The target is an M67 family metallopeptidase from Govania unica, possibly a single domain of it.

Target sequence: MTLSLSLSDRQQIAEAAQAAFPQECCGLLIGTDGRVNRVVAARNLRAEPDRFELDPALHLKIQRELRGTAERVIGHYHSHPNGHALPSQVDLAEAYDPGLVWVIAATDGQAVEIAAFEFDGTEFKALALTP

Starting nanobody, numbered sequentially along the chain: EVQLQASGGGFVQPGGSLRLSCAASGSTISRYSIGWFRQAPGKEREFVSAITSDGGGKSYYADSVKGRFTISRDNSKNTVYLQMNSLRAEDTATYYCAPLGFLLSNRGDGYWGQGTQVTVSS

Backbone model:
Amino acid sequence: MTLSLSLSDRQQIAEAAQAAFPQECCGLLIGTDGRVNRVVAARNLRAEPDRFELDPALHLKIQRELRGTAERVIGHYHSHPNGHALPSQVDLAEAYDPGLVWVIAATDGQAVEIAAFEFDGTEFKALALTP
Amino acid sequence: EVQLQASGGGFVQPGGSLRLSCAASGSTISRYSIGWFRQAPGKEREFVSAITSDGGGKSYYADSVKGRFTISRDNSKNTVYLQMNSLRAEDTATYYCAPLGFLLSNRGDGYWGQGTQVTVSS
Repeated sequence: MTLSLSLSDRQQIAEAAQAAFPQECCGLLIGTDGRVNRVVAARNLRAEPDRFELDPALHLKIQRELRGTAERVIGHYHSHPNGHALPSQVDLAEAYDPGLVWVIAATDGQAVEIAAFEFDGTEFKALALTP
Repeated sequence: EVQLQASGGGFVQPGGSLRLSCAASGSTISRYSIGWFRQAPGKEREFVSAITSDGGGKSYYADSVKGRFTISRDNSKNTVYLQMNSLRAEDTATYYCAPLGFLLSNRGDGYWGQGTQVTVSS
């Protein structure tokens, strides 16, 4: 299956990943099924380079703003300073809700690779990115 | 998998104190970053405090409660606490606890479970 993620949004995620290196960046994906309409950067509450915790005050604020609209928080993005654009064991342990989209930006501080996944309740399945 | 039960609410005069408990069952609370949230009648749910999951757990507070509330974790009792001091009428609300990862869920209001009522009045 596919995920529509604009080149502009991919660039924003890549810049956030580069700026946060060697720590993880994170943020919310706002849109509809299969389509990201915009991204919202969030403070990562964790300083460790191998995990993130998305700021809950921002998260609740965004959910309130979207209530009654056609848009939802459809997932989140975060970065992997280890350079691996695949869900980690920590990511799997934190995956609670089937159907959420996970966008992972892997970086070594210079190059950024972006991949997308959907959690099905047991495993992550890759999503092909389209503009 | 994890089930959280908030308790310890009650009636208290302004300036008083209460300690809320968030007890976990079905899993070990140390695996989760836990947040406290509250909702007063006619108002939207708001963030109060959070503690991250690692053994050194870092604590976070909304500006409105900084210096008055303290979040802590006791893994041996599988419980997170919210110590609320110097309570004000504005703190009156139903308080909820939840793992922070659950905020990403689209499951709706039932996901929050039952809360515990805190009423601050003279």

All structures and effects on binding are computed, and none has been confirmed by experiment.

The first variant carries L104P in CDR3, where the leucine rests against the target's His59 and His76. Next to the starting design, it is predicted to bind better and becomes the current lead. Pro104 only grazes the target's Gln63, but binder Phe102 trades the target's Tyr96 for His59 and Val73, and binder Ser33 gains a hydrogen bond to the target's Arg46. Proline may help indirectly by reshaping the loop.

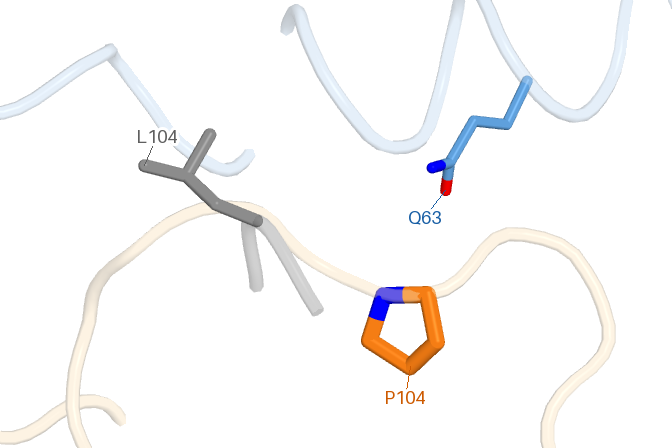
L104P near the target's Gln63, with the old side chain gray, the new one orange and target residues blue. The close-ups each come from a single predicted structure, whose polar contacts are dashed; the description keeps to bonds found in a majority of the models.

R107Y replaces a CDR3 arginine that forms a salt bridge with the target's Asp97. For this variant, the predicted affinity declines. Tyr107 finds no stable partner, and binder Ser33 loses its bond to the target's Arg46. Giving up the charge pair without compensation is the likely cost.

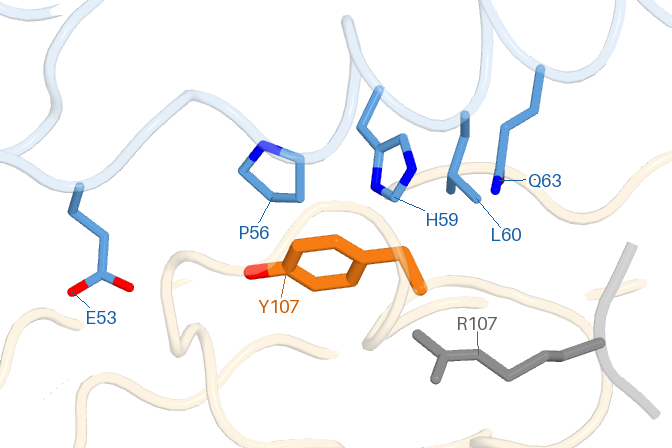
R107Y with the target's His59, Leu60 and Gln63.

T52K alters a CDR2 threonine lying against the target's Leu45 and Arg46, while S105D alters a CDR3 serine that touches the target's Gln63 and bonds through its backbone to Arg67. With both edits made, predicted binding drops sharply. No reliable pose emerges. Lysine may be repelled by the target's Arg46, although either edit could be responsible.

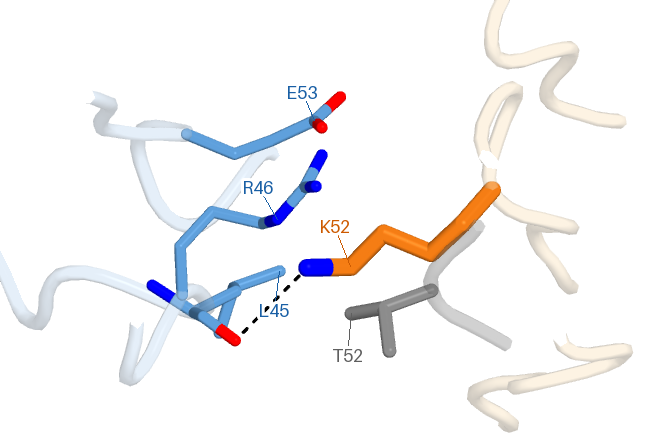
T52K with the target's Leu45, Arg46 and Glu53.

S53T in CDR2 and N106R in CDR3 replace residues that hydrogen-bond to the target's Arg46 and Arg67, respectively. Compared with the current lead, this variant is predicted to bind far worse. Its placement is uncertain. An arginine facing the target's Arg67 could be unfavorable, as could threonine's added methyl group.

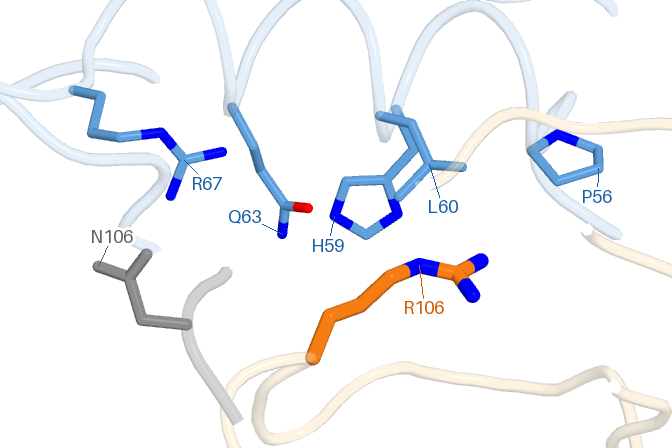
N106R laid onto the lead's pose, with the target's Gln63 and Arg67.

T52N changes only the threonine beside the target's Leu45 and Arg46. The computed affinity decreases. Asn52 hydrogen-bonds to the backbone of the target's Leu45 and still touches Arg46, while binder Tyr60 loses contact with the target's Arg43. The new bond may not repay the loss of threonine's compact packing.

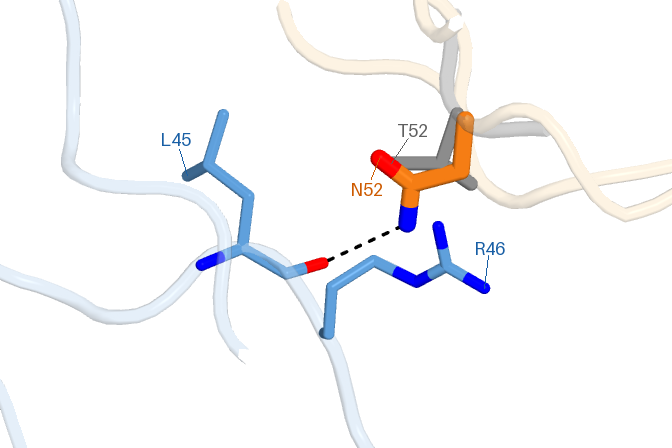
T52N with the target's Leu45 and Arg46.

T52R substitutes arginine for the same threonine, again beside the target's Leu45 and Arg46. When this edit is made, modelled binding falls steeply. The complex has no dependable pose. Together with the lysine variant, this suggests that a long, positive side chain fits poorly next to the target's Arg46.

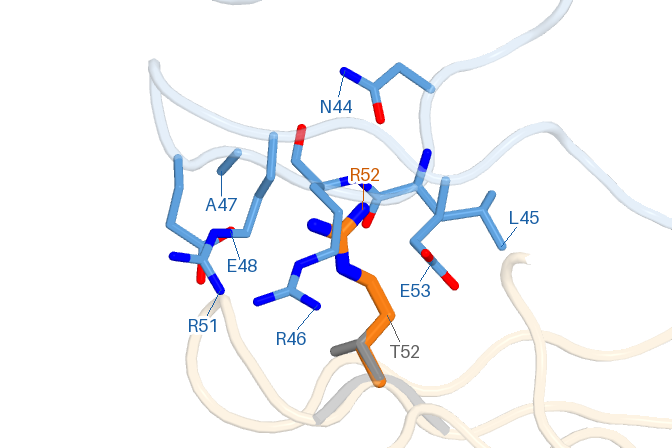
T52R laid onto the lead's pose, with the target's Leu45, Arg46 and Glu53.

P104Y replaces the proline that grazes the target's Gln63, and R107Y removes the salt bridge to the target's Asp97. Next to the current lead, this variant is predicted to bind better, and both edits are carried forward. The pose shifts, and Tyr104 settles against the target's Leu28, His59, Val73, His76 and Leu100, while Tyr107 has no lasting contact. Because R107Y alone was unfavorable, the gain probably comes from the ring at 104 filling a pocket of aliphatic and histidine side chains.

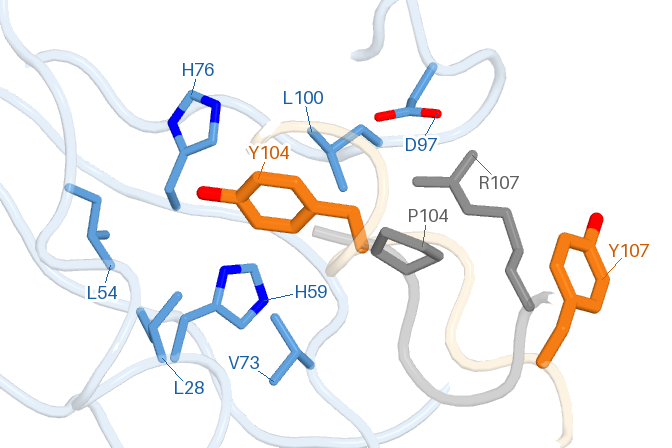
P104Y and R107Y with the target's Leu28, His59, Val73, His76 and Leu100.

Y104D replaces that pocket tyrosine, and N106Y replaces an asparagine that brushes the target's Gln63 and Arg72. For this pair, the predicted affinity declines markedly. The binder moves, Asp104 only skims the target's Gln63, Val73 and Asp97, and Tyr106 makes no steady contact. Exchanging a well-packed ring for a small acid is a plausible cause, though its effect is not isolated.

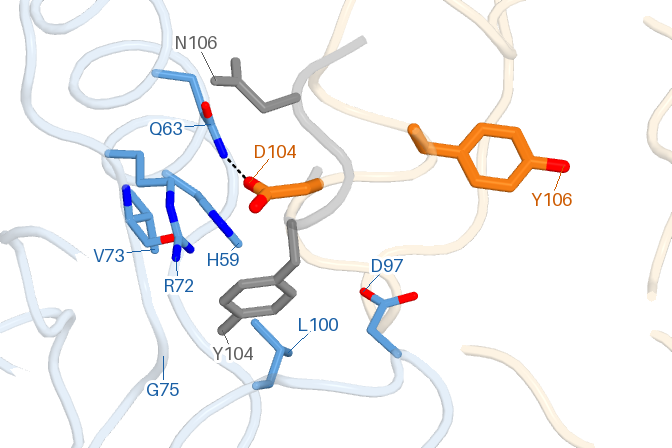
Y104D and N106Y with the target's Gln63, Arg72, Val73 and Asp97.

S33R replaces a CDR1 serine that hydrogen-bonds to the target's Glu53, and L100G removes a CDR3 side chain lying on the target's Glu53 and Pro56. With these edits, computed binding is much weaker. No trustworthy pose is found. Arginine may be too bulky here, and glycine may leave a cavity and loosen the loop.

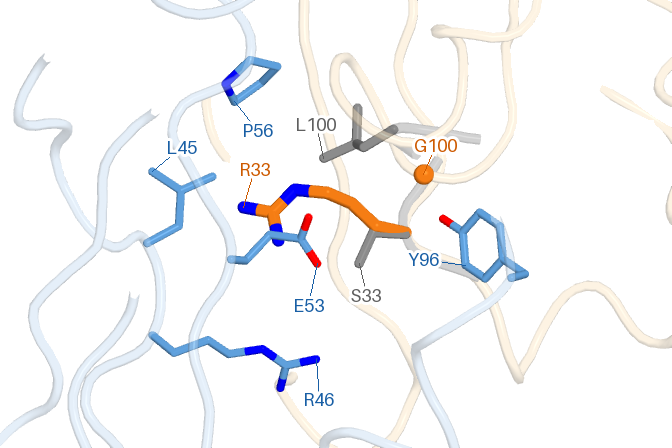
S33R and L100G laid onto the lead's pose, with the target's Arg46, Glu53 and Pro56.

S33Y alters the same partner of the target's Glu53, together with G101S at a CDR3 glycine barely reaching the target's Tyr96 and Asp97. Relative to the current lead, the variant is expected to bind far worse. Tyr33 bonds to the target's Arg46 and lies against Glu53, and Ser101 meets the target's Tyr96. However, binder Ser53 loses its bond to the target's Arg46, and binder Tyr104 leaves the target's Leu28. Crowding or backbone strain may contribute, but the contacts hardly explain so large a drop.

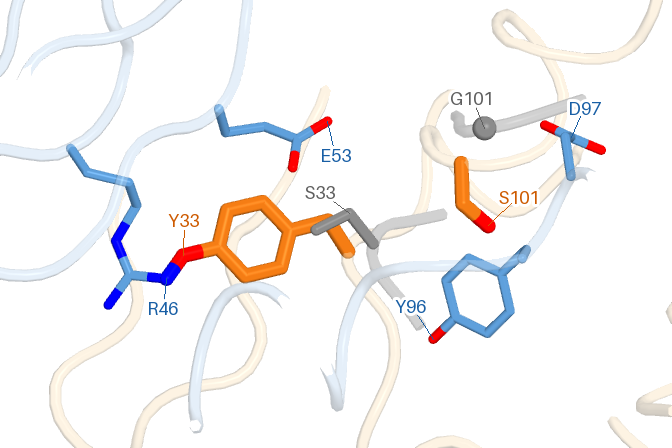
S33Y and G101S with the target's Arg46, Glu53, Tyr96 and Asp97.

T52N, at a threonine now touching the target's Glu53, is paired with Y104F, which removes the hydroxyl from the ring in the pocket. The modelled affinity declines. Phe104 keeps the tyrosine's contacts, and Asn52 again bonds to the backbone of the target's Leu45. T52N was unfavorable alone and may account for the loss, so the hydroxyl's value remains unresolved.

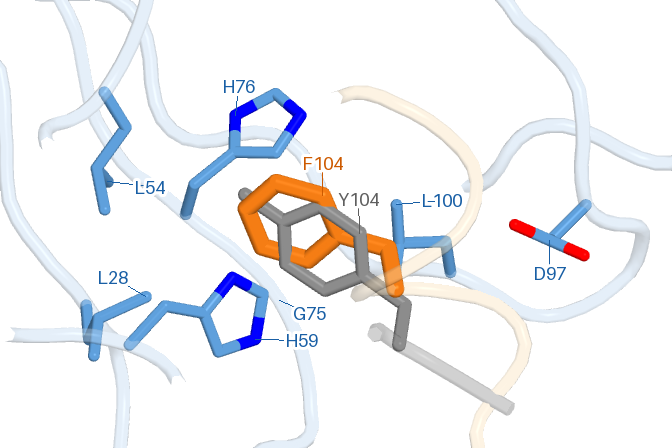
Y104F with the target's Leu28, His59, His76 and Leu100.

K58D reverses the charge of a CDR2 lysine that grazes the target's Leu45. L103I changes a CDR3 leucine that rests on the target's Pro56 and His59 and bonds through its backbone to Gln63. When both are made, predicted binding goes down. Asp58 remains peripheral, while Ile103 keeps the leucine's contacts and adds the target's Leu60. The contacts do not explain the decline.

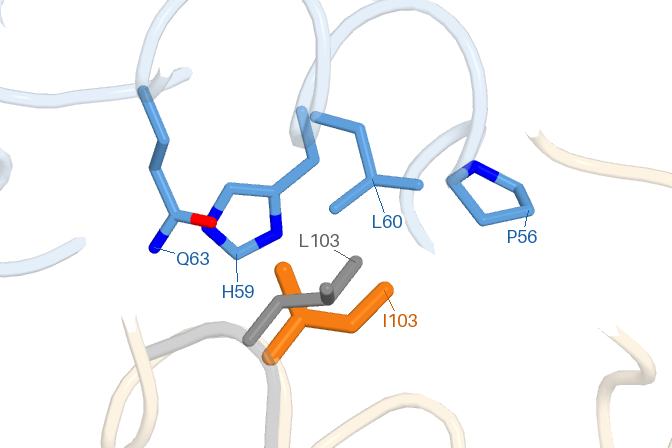
L103I with the target's Pro56, His59, Leu60 and Gln63.

S105F and N106G alter adjacent CDR3 residues, a serine lightly touching the target's Asp97 and an asparagine lightly touching its Gln63 and Arg72. Next to the current lead, this variant is predicted to bind better, and both edits are kept. Neither new residue makes much contact, but binder Leu103 and Tyr107 now reach the target's Leu60. Binder Arg31 gains a hydrogen bond to the backbone of the target's Ala93, while binder Ser53 loses its bond to the target's Arg46. The pair may let the loop seat more closely, perhaps through glycine's backbone freedom, though their contributions cannot be separated.

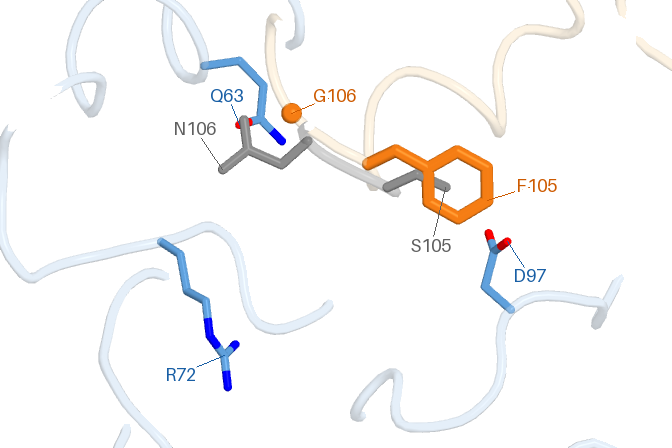
S105F and N106G with the target's Gln63, Arg72 and Asp97.

Y104R replaces the ring packed against the target's His59, Val73, His76 and Leu100. For this variant, the predicted affinity falls sharply. Arg104 holds no steady contact, the pose shifts, and binder Leu103 and Tyr107 leave the target's Leu60. With the aspartate result, this suggests that the pocket tolerates neither charge.

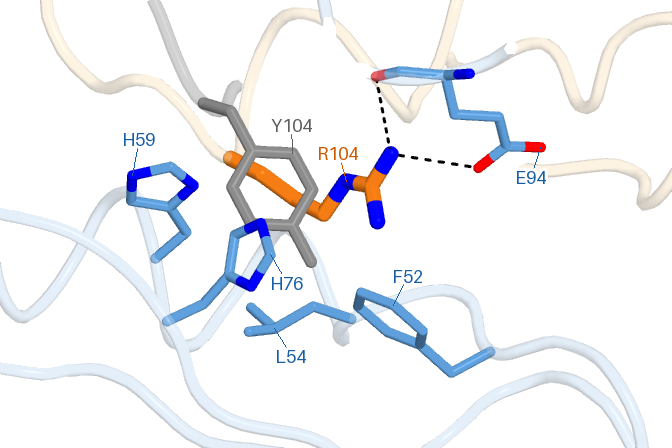
Y104R with the target's Leu54, His59, His76 and Glu94.

F102M changes a CDR3 phenylalanine that by now has no stable target contact. With this edit, computed binding stays about the same, and the current lead is retained. Met102 is similarly unengaged, which probably explains the tolerance. Binder Trp112 gains contact with the target's Leu60, while binder Arg31 loses its bond to the target's Ala93.

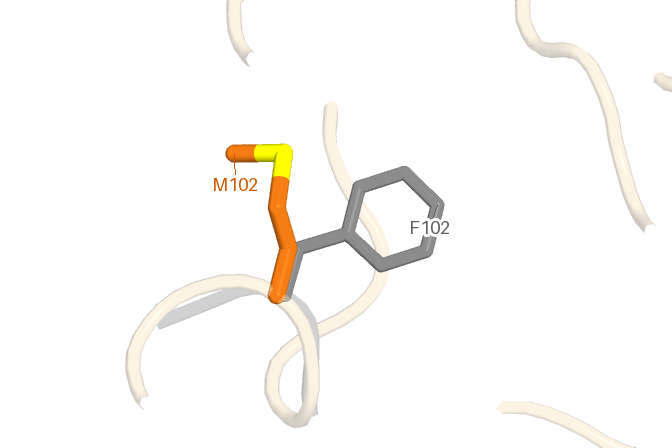
F102M, with no target residue close enough to be drawn.

The best design carries L104Y, S105F, N106G and R107Y relative to the start. It is predicted to bind far better than the starting nanobody, with a confidently modelled interface.

Final sequence: EVQLQASGGGFVQPGGSLRLSCAASGSTISRYSIGWFRQAPGKEREFVSAITSDGGGKSYYADSVKGRFTISRDNSKNTVYLQMNSLRAEDTATYYCAPLGFLYFGYGDGYWGQGTQVTVSS

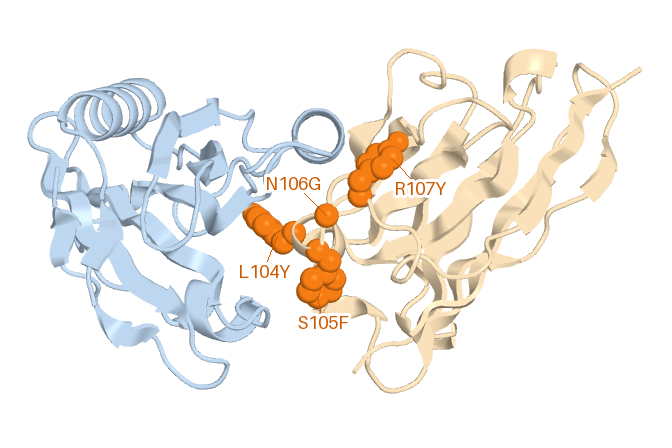
The final complex, with the target pale blue, the binder pale orange and side chains that differ from the start as orange spheres.

The predictions favor an uncharged aromatic residue at binder position 104, filling the target pocket formed by His59, Val73, His76 and Leu100. Around it, binder Leu100, Leu103, Phe37 and Phe47 provide nonpolar cover for the target helix bearing Pro56 and Leu60. Binder Tyr107 joins them in the design with Phe105 and Gly106, although it is unfavorable when introduced alone.

The polar side of the site favors small residues, with binder Ser33 bonding to the target's Glu53 and binder Thr52 fitting beside the target's Arg46. Binder Asp54 and Glu44, which were never varied, pair with the target's Arg46 and Arg67. The predictions argue against charge at binder position 104, against long basic residues or asparagine at 52 and, less certainly, against bulk at 33. Added contacts alone do not ensure better predicted binding.